The target is a DUF2249 domain-containing protein from Actinomycetes.

Target sequence: MKNLSILRRNTVMSLPISEKKGGCGCGHHNETPTLDARDLSPAIRHGAILGAIGQLQSGSSMDLIAPHNPLPLLEQVYELFGASVEITYVSEDPWTLNFAKS

Starting nanobody, numbered sequentially: QVQLQESGGGLVQAGGSLRLSCAASGNIDDILRMGWYRQAPGKEREFVASISHDGSTKYADSVKGRFTISRDNAKNTVYLQMNSLKPEDTAVYYCAVRVIRRSSRSPVGEYWGQGTQVTVSS

A model of the two together, with the target as the first chain:
């Protein structure tokens, strides 16, 4: 996969992501990047999260921390990505989910 | 497991009404969306109506103004009120639900009922 579009990269770079280079089990940076959506304005929250998920390389994952169980988001992820993104609930206080791109 | 119990189909004269029901039960943590699809003989299954977790609704153009979808969150049940029925509405109607099962390996799942026949005669 080539570089993300300039628009996508700029959008993602404005997100409050704890960026660590974790490989798909083969990288030198083994911590999962985390997006804490509790700090995002509701007006941009869904778009920012979906953009981050869409950027994931095959074999990579990210964690999402959400203020609530993110049911509307999960429906959008299911519809947009289907089986290419595996969803896992990590914890419920705070609500933390993992999204893994296959 | 998630089970769907559909009811309310049958034979009705053109211009008549029917109300379909679909109750979801089993190991369900949350319901994301419930809806109805239909399939007439020799045709592909087509969308009829759906209602999301937040209550927002969508309808196929062919049923707008005649059909109303609603849900009872306490009973995990979706209803389809079908008014002003036409012979073209004759089909098997399928309930579909999209649910969350948080402990599942794949938490988001989609489940379908066995279908209920609606026949509209003139």
């Amino acid at each position: 996969m080539k570089n993300l579009s300039i628009l996508r990269r700029n959008t993602v770079m404005s997100l409050p992501i704890s960026e660590k280079k974790g490989g798909c089990g083969c990288g030198h940076h083994n911590e999962t990047p985390t997006l804490d959506a509790r700090d995002l304005s509701p007006a941009i929250r869904h778009g920012a999260i979906l953009g981050a998920i869409g950027q994931l390389q095959s074999g990579s994952s990210m964690d999402l921390i959400a203020p609530h169980n993110p049911l509307p988001l999960l429906e959008q992820v299911y519809e947009l990505f289907g089986a290419s993104v595996e969803i896992t609930y990590v914890s419920e206080d705070p609500w933390t989910l993992n999204f893994a791109k296959s | 497991q998630v089970q769907l119990q559909e009811s309310g189909g049958g034979l009705v004269q053109a211009g008549g009404s029917l109300r379909l029901s679909c109750a979801a039960s089993g190991n369900i943590d949350d319901i994301l969306r419930m809806g109805w699809y239909r399939q007439a003989p020799g045709k592909e299954r087509e969308f009829v109506a759906s209602i999301s977790h937040d209550g927002s609704t969508k309808y196929a153009d062919s049923v707008k103004g005649r059909f109303t979808i609603s849900r009872d969150n306490a009973k995990n049940t979706v209803y389809l009120q079908m008014n002003s029925l036409k012979p073209e509405d004759t089909a098997v109607y399928y309930c579909a639900v999209r649910v969350i099962r948080r402990s599942s390996r794949s938490p988001v799942g989609e489940y379908w009922g066995q279908g209920t026949q609606v026949t509209v005669s003139s």

All structures and outcomes here are computed predictions, untested by experiment.

The first variant makes the edit S106N in the binder's CDR3 loop, where Ser106 has no lasting contact with the target. Predicted binding is stronger, and the variant becomes the parent sequence, the running best on which edits are made. Asn106 grazes the target's Val85, Glu86 and Ile87, so its longer side chain may help by reaching toward that strand.

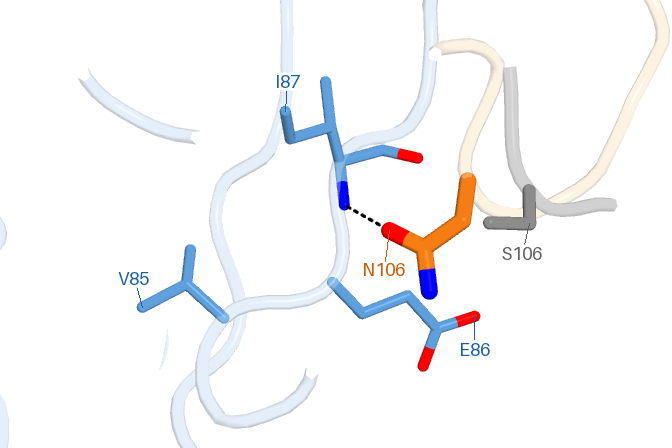
S106N beside target Val85, Glu86 and Ile87, with the old side chain gray, the new one orange and target residues blue. Here and below, any dashes link polar atoms that lie close in one sampled model; the text goes by what most predictions agree on, which may be fewer bonds.

Next come H53Y in CDR2 and R105P in CDR3. His53 rests against target Pro72, while Arg105 forms a salt bridge with target Glu86. The modelled interface deteriorates, and both edits are dropped. Tyr53 still meets Pro72, but Pro105 only skims target Glu86 and Ile87. The lost charge pair or the bulkier ring could be responsible.

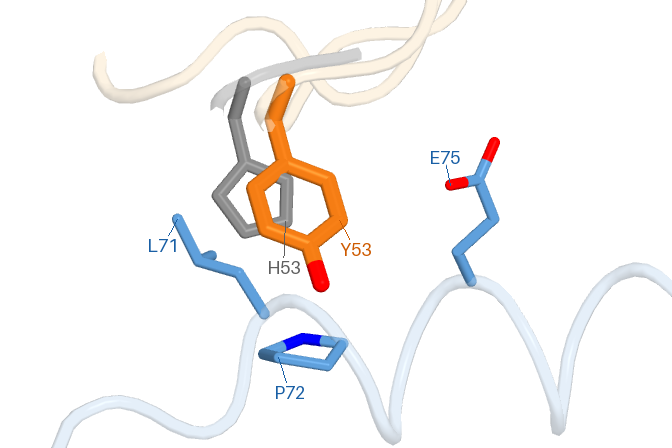
H53Y near target Leu71, Pro72 and Glu75.

R98K changes a CDR3 arginine that pairs with Glu75 and Glu79 on the target's helix and leans on Tyr78. Predicted binding is about the same, so Arg98 stays. Lysine preserves these contacts, suggesting that either positive side chain suits this acidic patch.

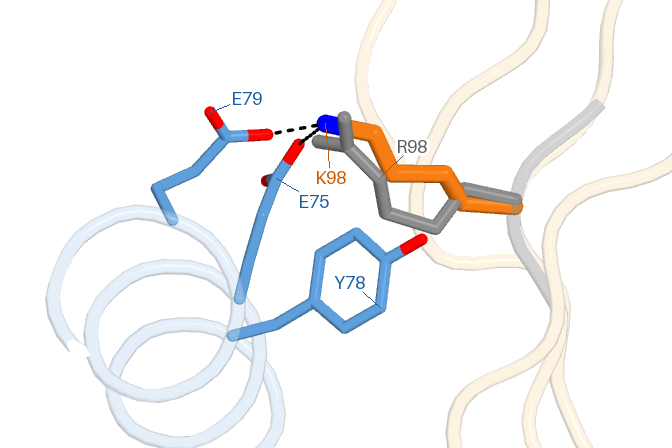
R98K with target Glu75, Tyr78 and Glu79.

In CDR3, Arg102 lies against the target's Tyr89 and Trp95 and forms a salt bridge with Glu92. The edit R102M makes little predicted difference and is not kept. Methionine retains the aromatic contacts without the bridge, and binder Ile100 gains contact with target Leu71. A long, flexible chain may matter more here than charge.

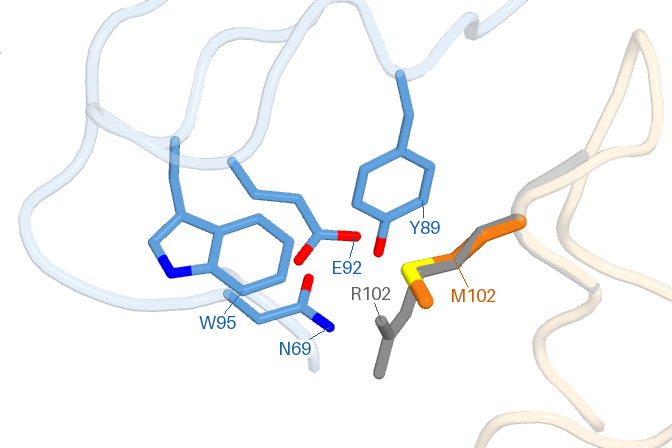
R102M among target Asn69, Tyr89, Glu92 and Trp95.

R105P returns, now with G109R in the same loop. Arg105 pairs with target Glu86, whereas Gly109 has no regular partner. Together the edits are predicted to boost binding, and both enter the parent sequence. Pro105 only brushes target Glu86 and Ile87, and Arg109 makes no lasting contact, so contacts do not explain the gain. Adding proline and removing glycine might stiffen the loop, but neither edit can be credited alone.

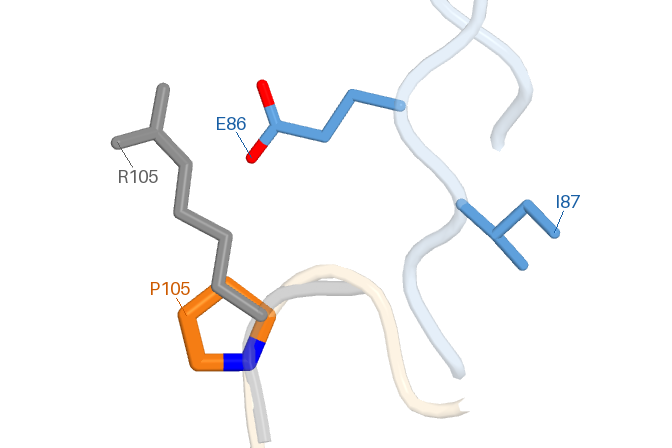
R105P near target Glu86 and Ile87, with the old binder laid onto the new pose.

I100V trims a CDR3 side chain that touches the target's Leu71 and Tyr89. The modelled interface holds level, and Ile100 remains. Valine loses Leu71 but still reaches Tyr89, which may be the more useful hydrophobic contact.

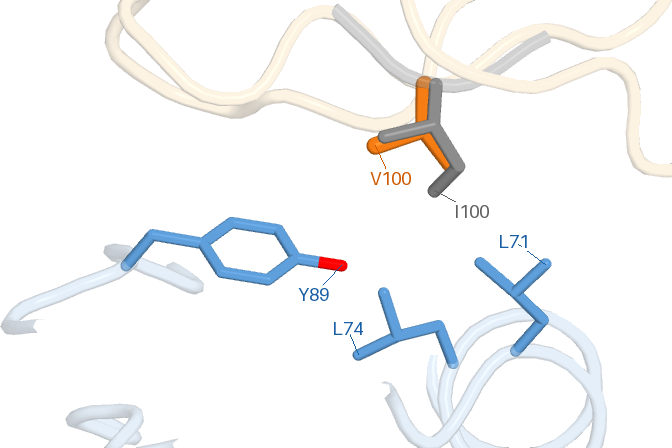
I100V with target Leu71, Leu74 and Tyr89.

P107A replaces a CDR3 proline that sits against Ile87 and Tyr89 of the target's strand. The modelled interface improves, and the edit is carried forward. Ala107 still touches Tyr89 and forms a hydrogen bond with Ile87, backbone to backbone. The backbone of binder Pro105 also bonds to target Thr88, while binder Arg98 loses some packing against target Glu75. Unlike proline, alanine has a backbone NH to donate, which probably helps the loop pair with the strand.

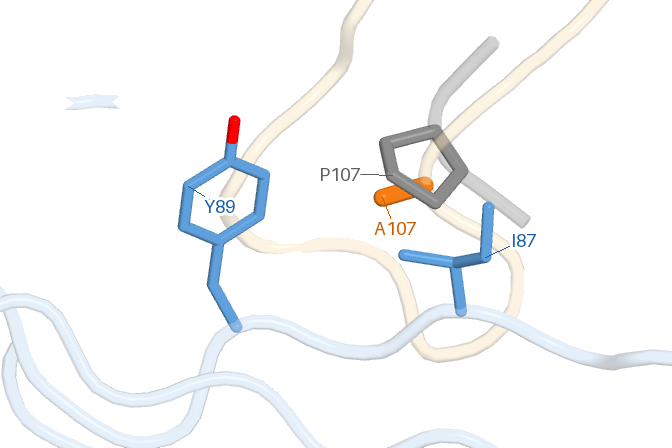
P107A beside target Ile87 and Tyr89.

Back in CDR2, H53N removes a ring that contacts the target's Leu71 and Pro72. Predicted binding hardly moves, and the parent sequence stands. Asn53 makes only glancing contact with Leu71, which suggests that the histidine's packing contributes little.

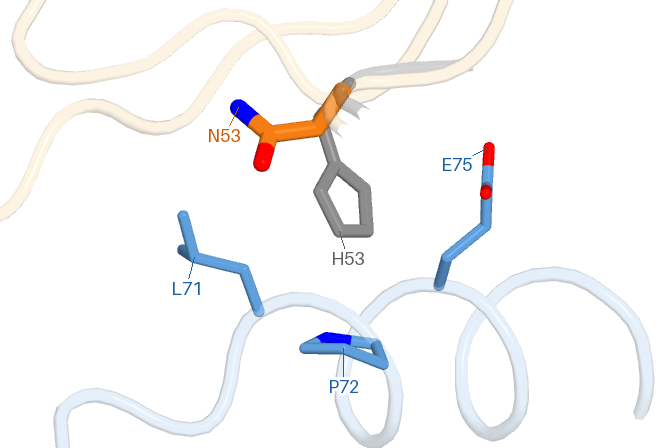
H53N near target Leu71, Pro72 and Glu75.

R101Q neutralizes a CDR3 arginine with no persistent target contact. Predicted binding is similar, so the edit is left behind. Gln101 likewise finds no partner, which may explain the indifference, although binder Leu32 and Val108 pick up contacts with target Leu74 and Ile87, respectively.

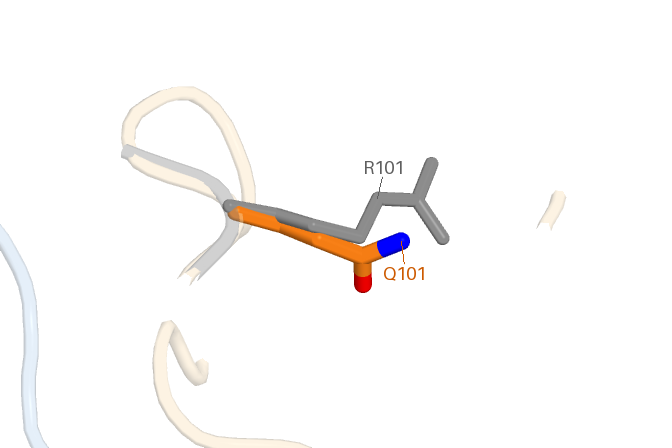
R101Q, with no target residue close enough to be drawn.

Another variant combines R102W and P105Y. Arg102 spans the target's Tyr89, Trp95 and Glu92, and the Pro105 backbone bonds to target Thr88. Predicted binding is far weaker, and the pair is discarded. Trp102 keeps the aromatic contacts but loses the salt bridge, while Tyr105 trades Thr88 for packing and a hydrogen bond with target Glu86. Since methionine gave up the same bridge harmlessly, the bulk of one or both rings is a likelier cause.

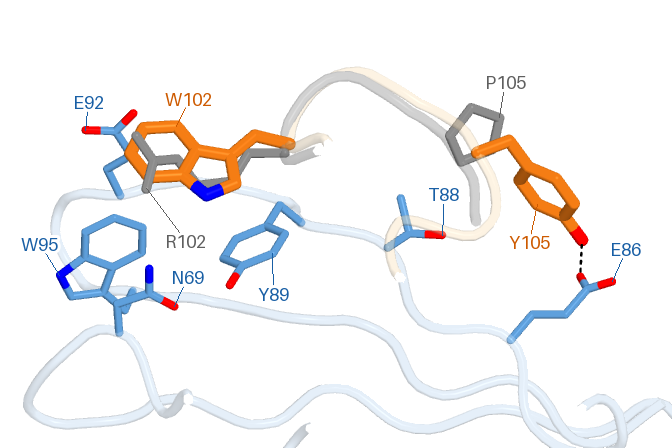
R102W and P105Y with target Glu86, Thr88, Tyr89, Glu92 and Trp95.

V108F enlarges a CDR3 residue nestled against target Tyr78. This is predicted to diminish binding, so Val108 is retained. Phe108 reaches target Leu74 and Ile87 as well as Tyr78, but binder Glu110 no longer rests on that tyrosine. The ring may crowd its neighbours: a broader contact need not be a better fit.

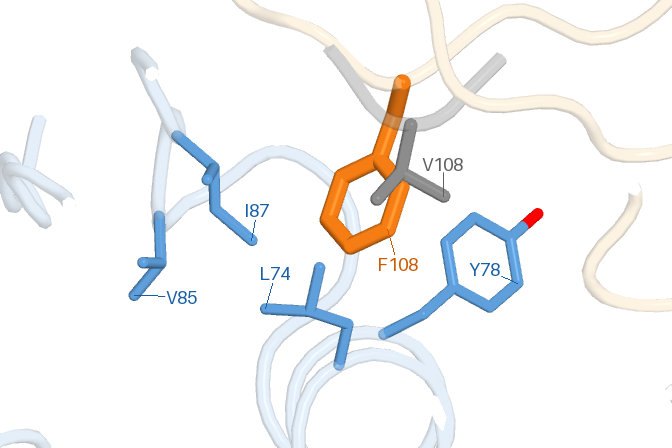
V108F among target Leu74, Tyr78, Val85 and Ile87.

A107L alters the alanine that bonds to the backbone of target Ile87 and touches Tyr89. The modelled interface deteriorates, and alanine stays. Leu107 lies along target Ile87, Thr88 and Tyr89, but the backbone bond disappears, as do the links from binder Pro105 to Thr88 and binder Ile100 to Tyr89. Leucine plausibly props the loop away from the strand.

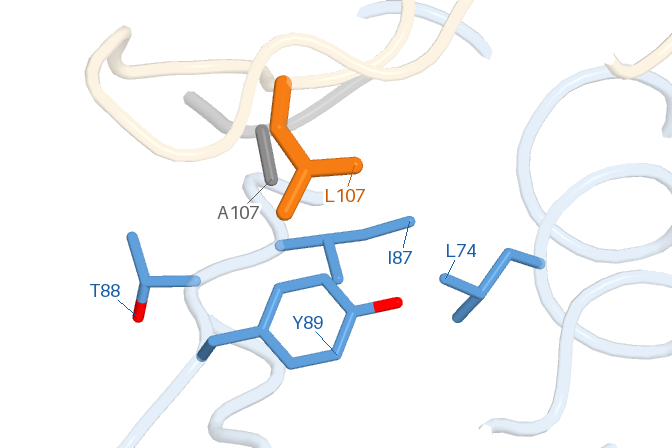
A107L with target Leu74, Ile87, Thr88 and Tyr89.

P105L exchanges the proline whose backbone bonds to target Thr88. Predicted binding is essentially unchanged, and the edit is not adopted. Leu105 loses the bond and only grazes target Glu86, Ile87 and Thr88, so neither that bond nor the proline ring seems essential.

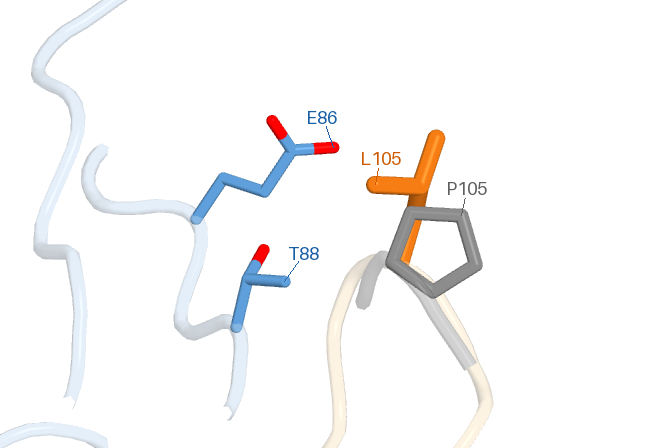
P105L beside target Glu86 and Thr88.

R102H puts a short ring in place of the arginine that meets target Tyr89, Trp95 and Glu92. Predicted binding is weaker, leaving the parent sequence as it was. His102 touches both aromatic residues and has a hydrogen bond to Glu92 instead of a salt bridge. Given that methionine is tolerated, lost reach or flexibility seems a better explanation than lost charge.

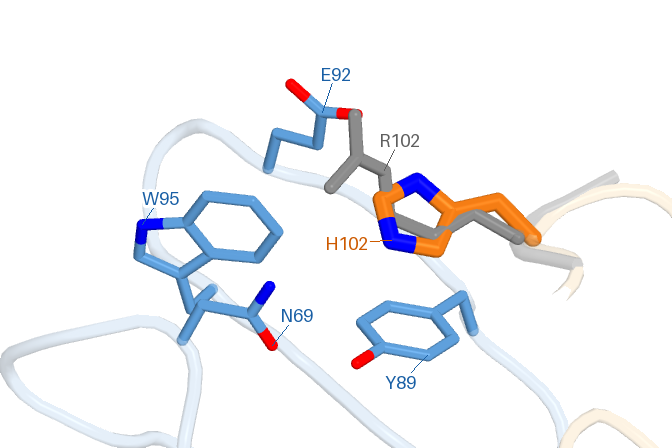
R102H among target Asn69, Tyr89, Glu92 and Trp95.

R102H is then paired with S104I. Arg102 starts with the same partners, and nearby Ser104 lightly contacts target Ile87 and Thr88. The combination is predicted to diminish binding and is set aside. His102 behaves as before, Ile104 skims Ile87, and a backbone bond from binder Asn106 to Ile87 appears as the one from binder Pro105 to Thr88 goes. Isoleucine apparently cannot offset the histidine.

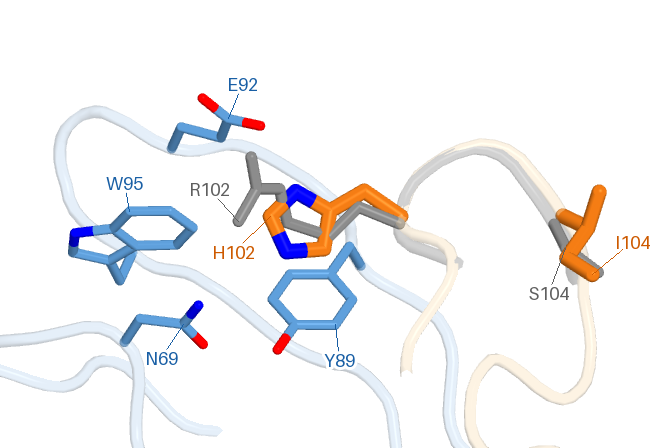
The R102H and S104I variant, with target Asn69, Tyr89, Glu92 and Trp95.

L32Y in CDR1 comes together with I100A in CDR3. Leu32 sits against the target's Leu71 and Glu75, and Ile100 against its Tyr89. Predicted binding is much weaker, and neither edit survives. The binder can no longer be placed reliably on the target, so its new contacts are unknown. Tyrosine may crowd the helix, alanine may leave a hydrophobic gap, or both.

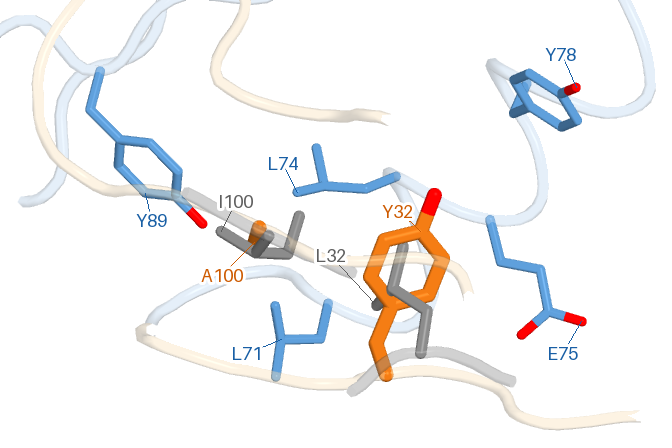
L32Y and I100A with target Leu71, Leu74, Glu75, Tyr78 and Tyr89.

A107V adds branching to the alanine that engages target Ile87 and Tyr89. The modelled interface fares about equally, so Ala107 remains. Valine contacts target Ile87, Thr88 and Tyr89 as leucine does, and also costs binder Pro105 its bond, but it preserves the backbone bond to Ile87. That bond may be what separates the two outcomes.

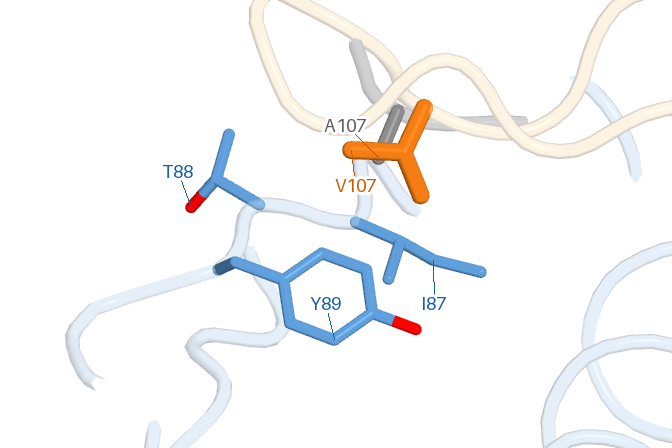
A107V beside target Ile87, Thr88 and Tyr89.

R98K is tried on the current parent sequence, where Arg98 still engages target Glu75, Glu79 and Tyr78. Predicted binding is again comparable, and arginine is kept. Lysine holds both salt bridges and the tyrosine contact while hydrogen bonds shift elsewhere in CDR3, supporting the idea that positive charge is what counts here.

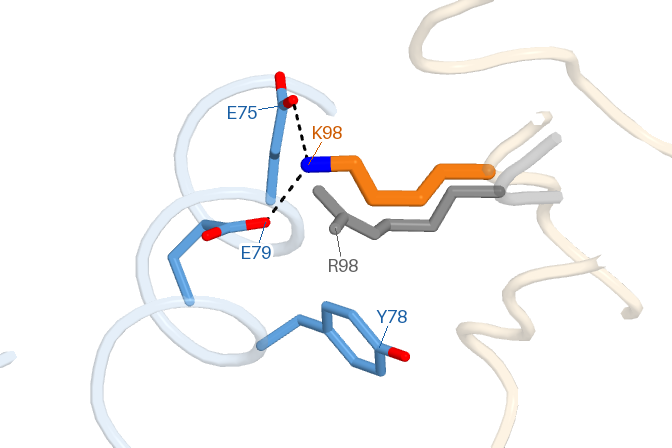
R98K near target Glu75, Tyr78 and Glu79.

The best design carries R105P, S106N, P107A and G109R. Its predicted binding is far stronger than that of the starting nanobody, and its interface is modelled with confidence.

Final sequence: QVQLQESGGGLVQAGGSLRLSCAASGNIDDILRMGWYRQAPGKEREFVASISHDGSTKYADSVKGRFTISRDNAKNTVYLQMNSLKPEDTAVYYCAVRVIRRSSPNAVREYWGQGTQVTVSS

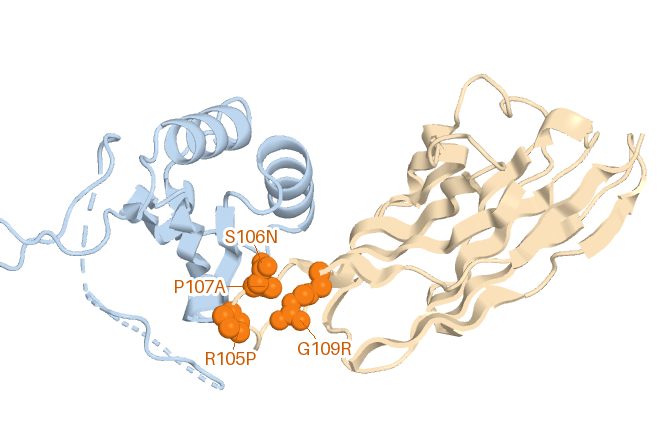
The final complex, with the target pale blue, the binder pale orange and side chains that differ from the start as orange spheres.

Against this target, the predictions favor positive side chains facing the acidic helix: binder Arg33 at target Glu75, and arginine or lysine at binder position 98 for Glu75 and Glu79. Around them, medium-sized aliphatic residues suit the surface, with binder Leu32, Ile100 and Val108 meeting target Leu71, Tyr89 and Tyr78, respectively. Binder position 102 does best with a long, flexible chain, arginine or methionine, across target Tyr89 and Trp95.

Along the target's strand, the predictions favor asparagine at binder position 106, beside target Glu86, and alanine or valine at 107, allowing a backbone bond to target Ile87. Binder Pro105 and Arg109 are supported only as a pair. The choices to avoid in the binder are proline or leucine at 107, histidine at 102 and phenylalanine at 108, along with the combinations H53Y with R105P, R102W with P105Y, and L32Y with I100A.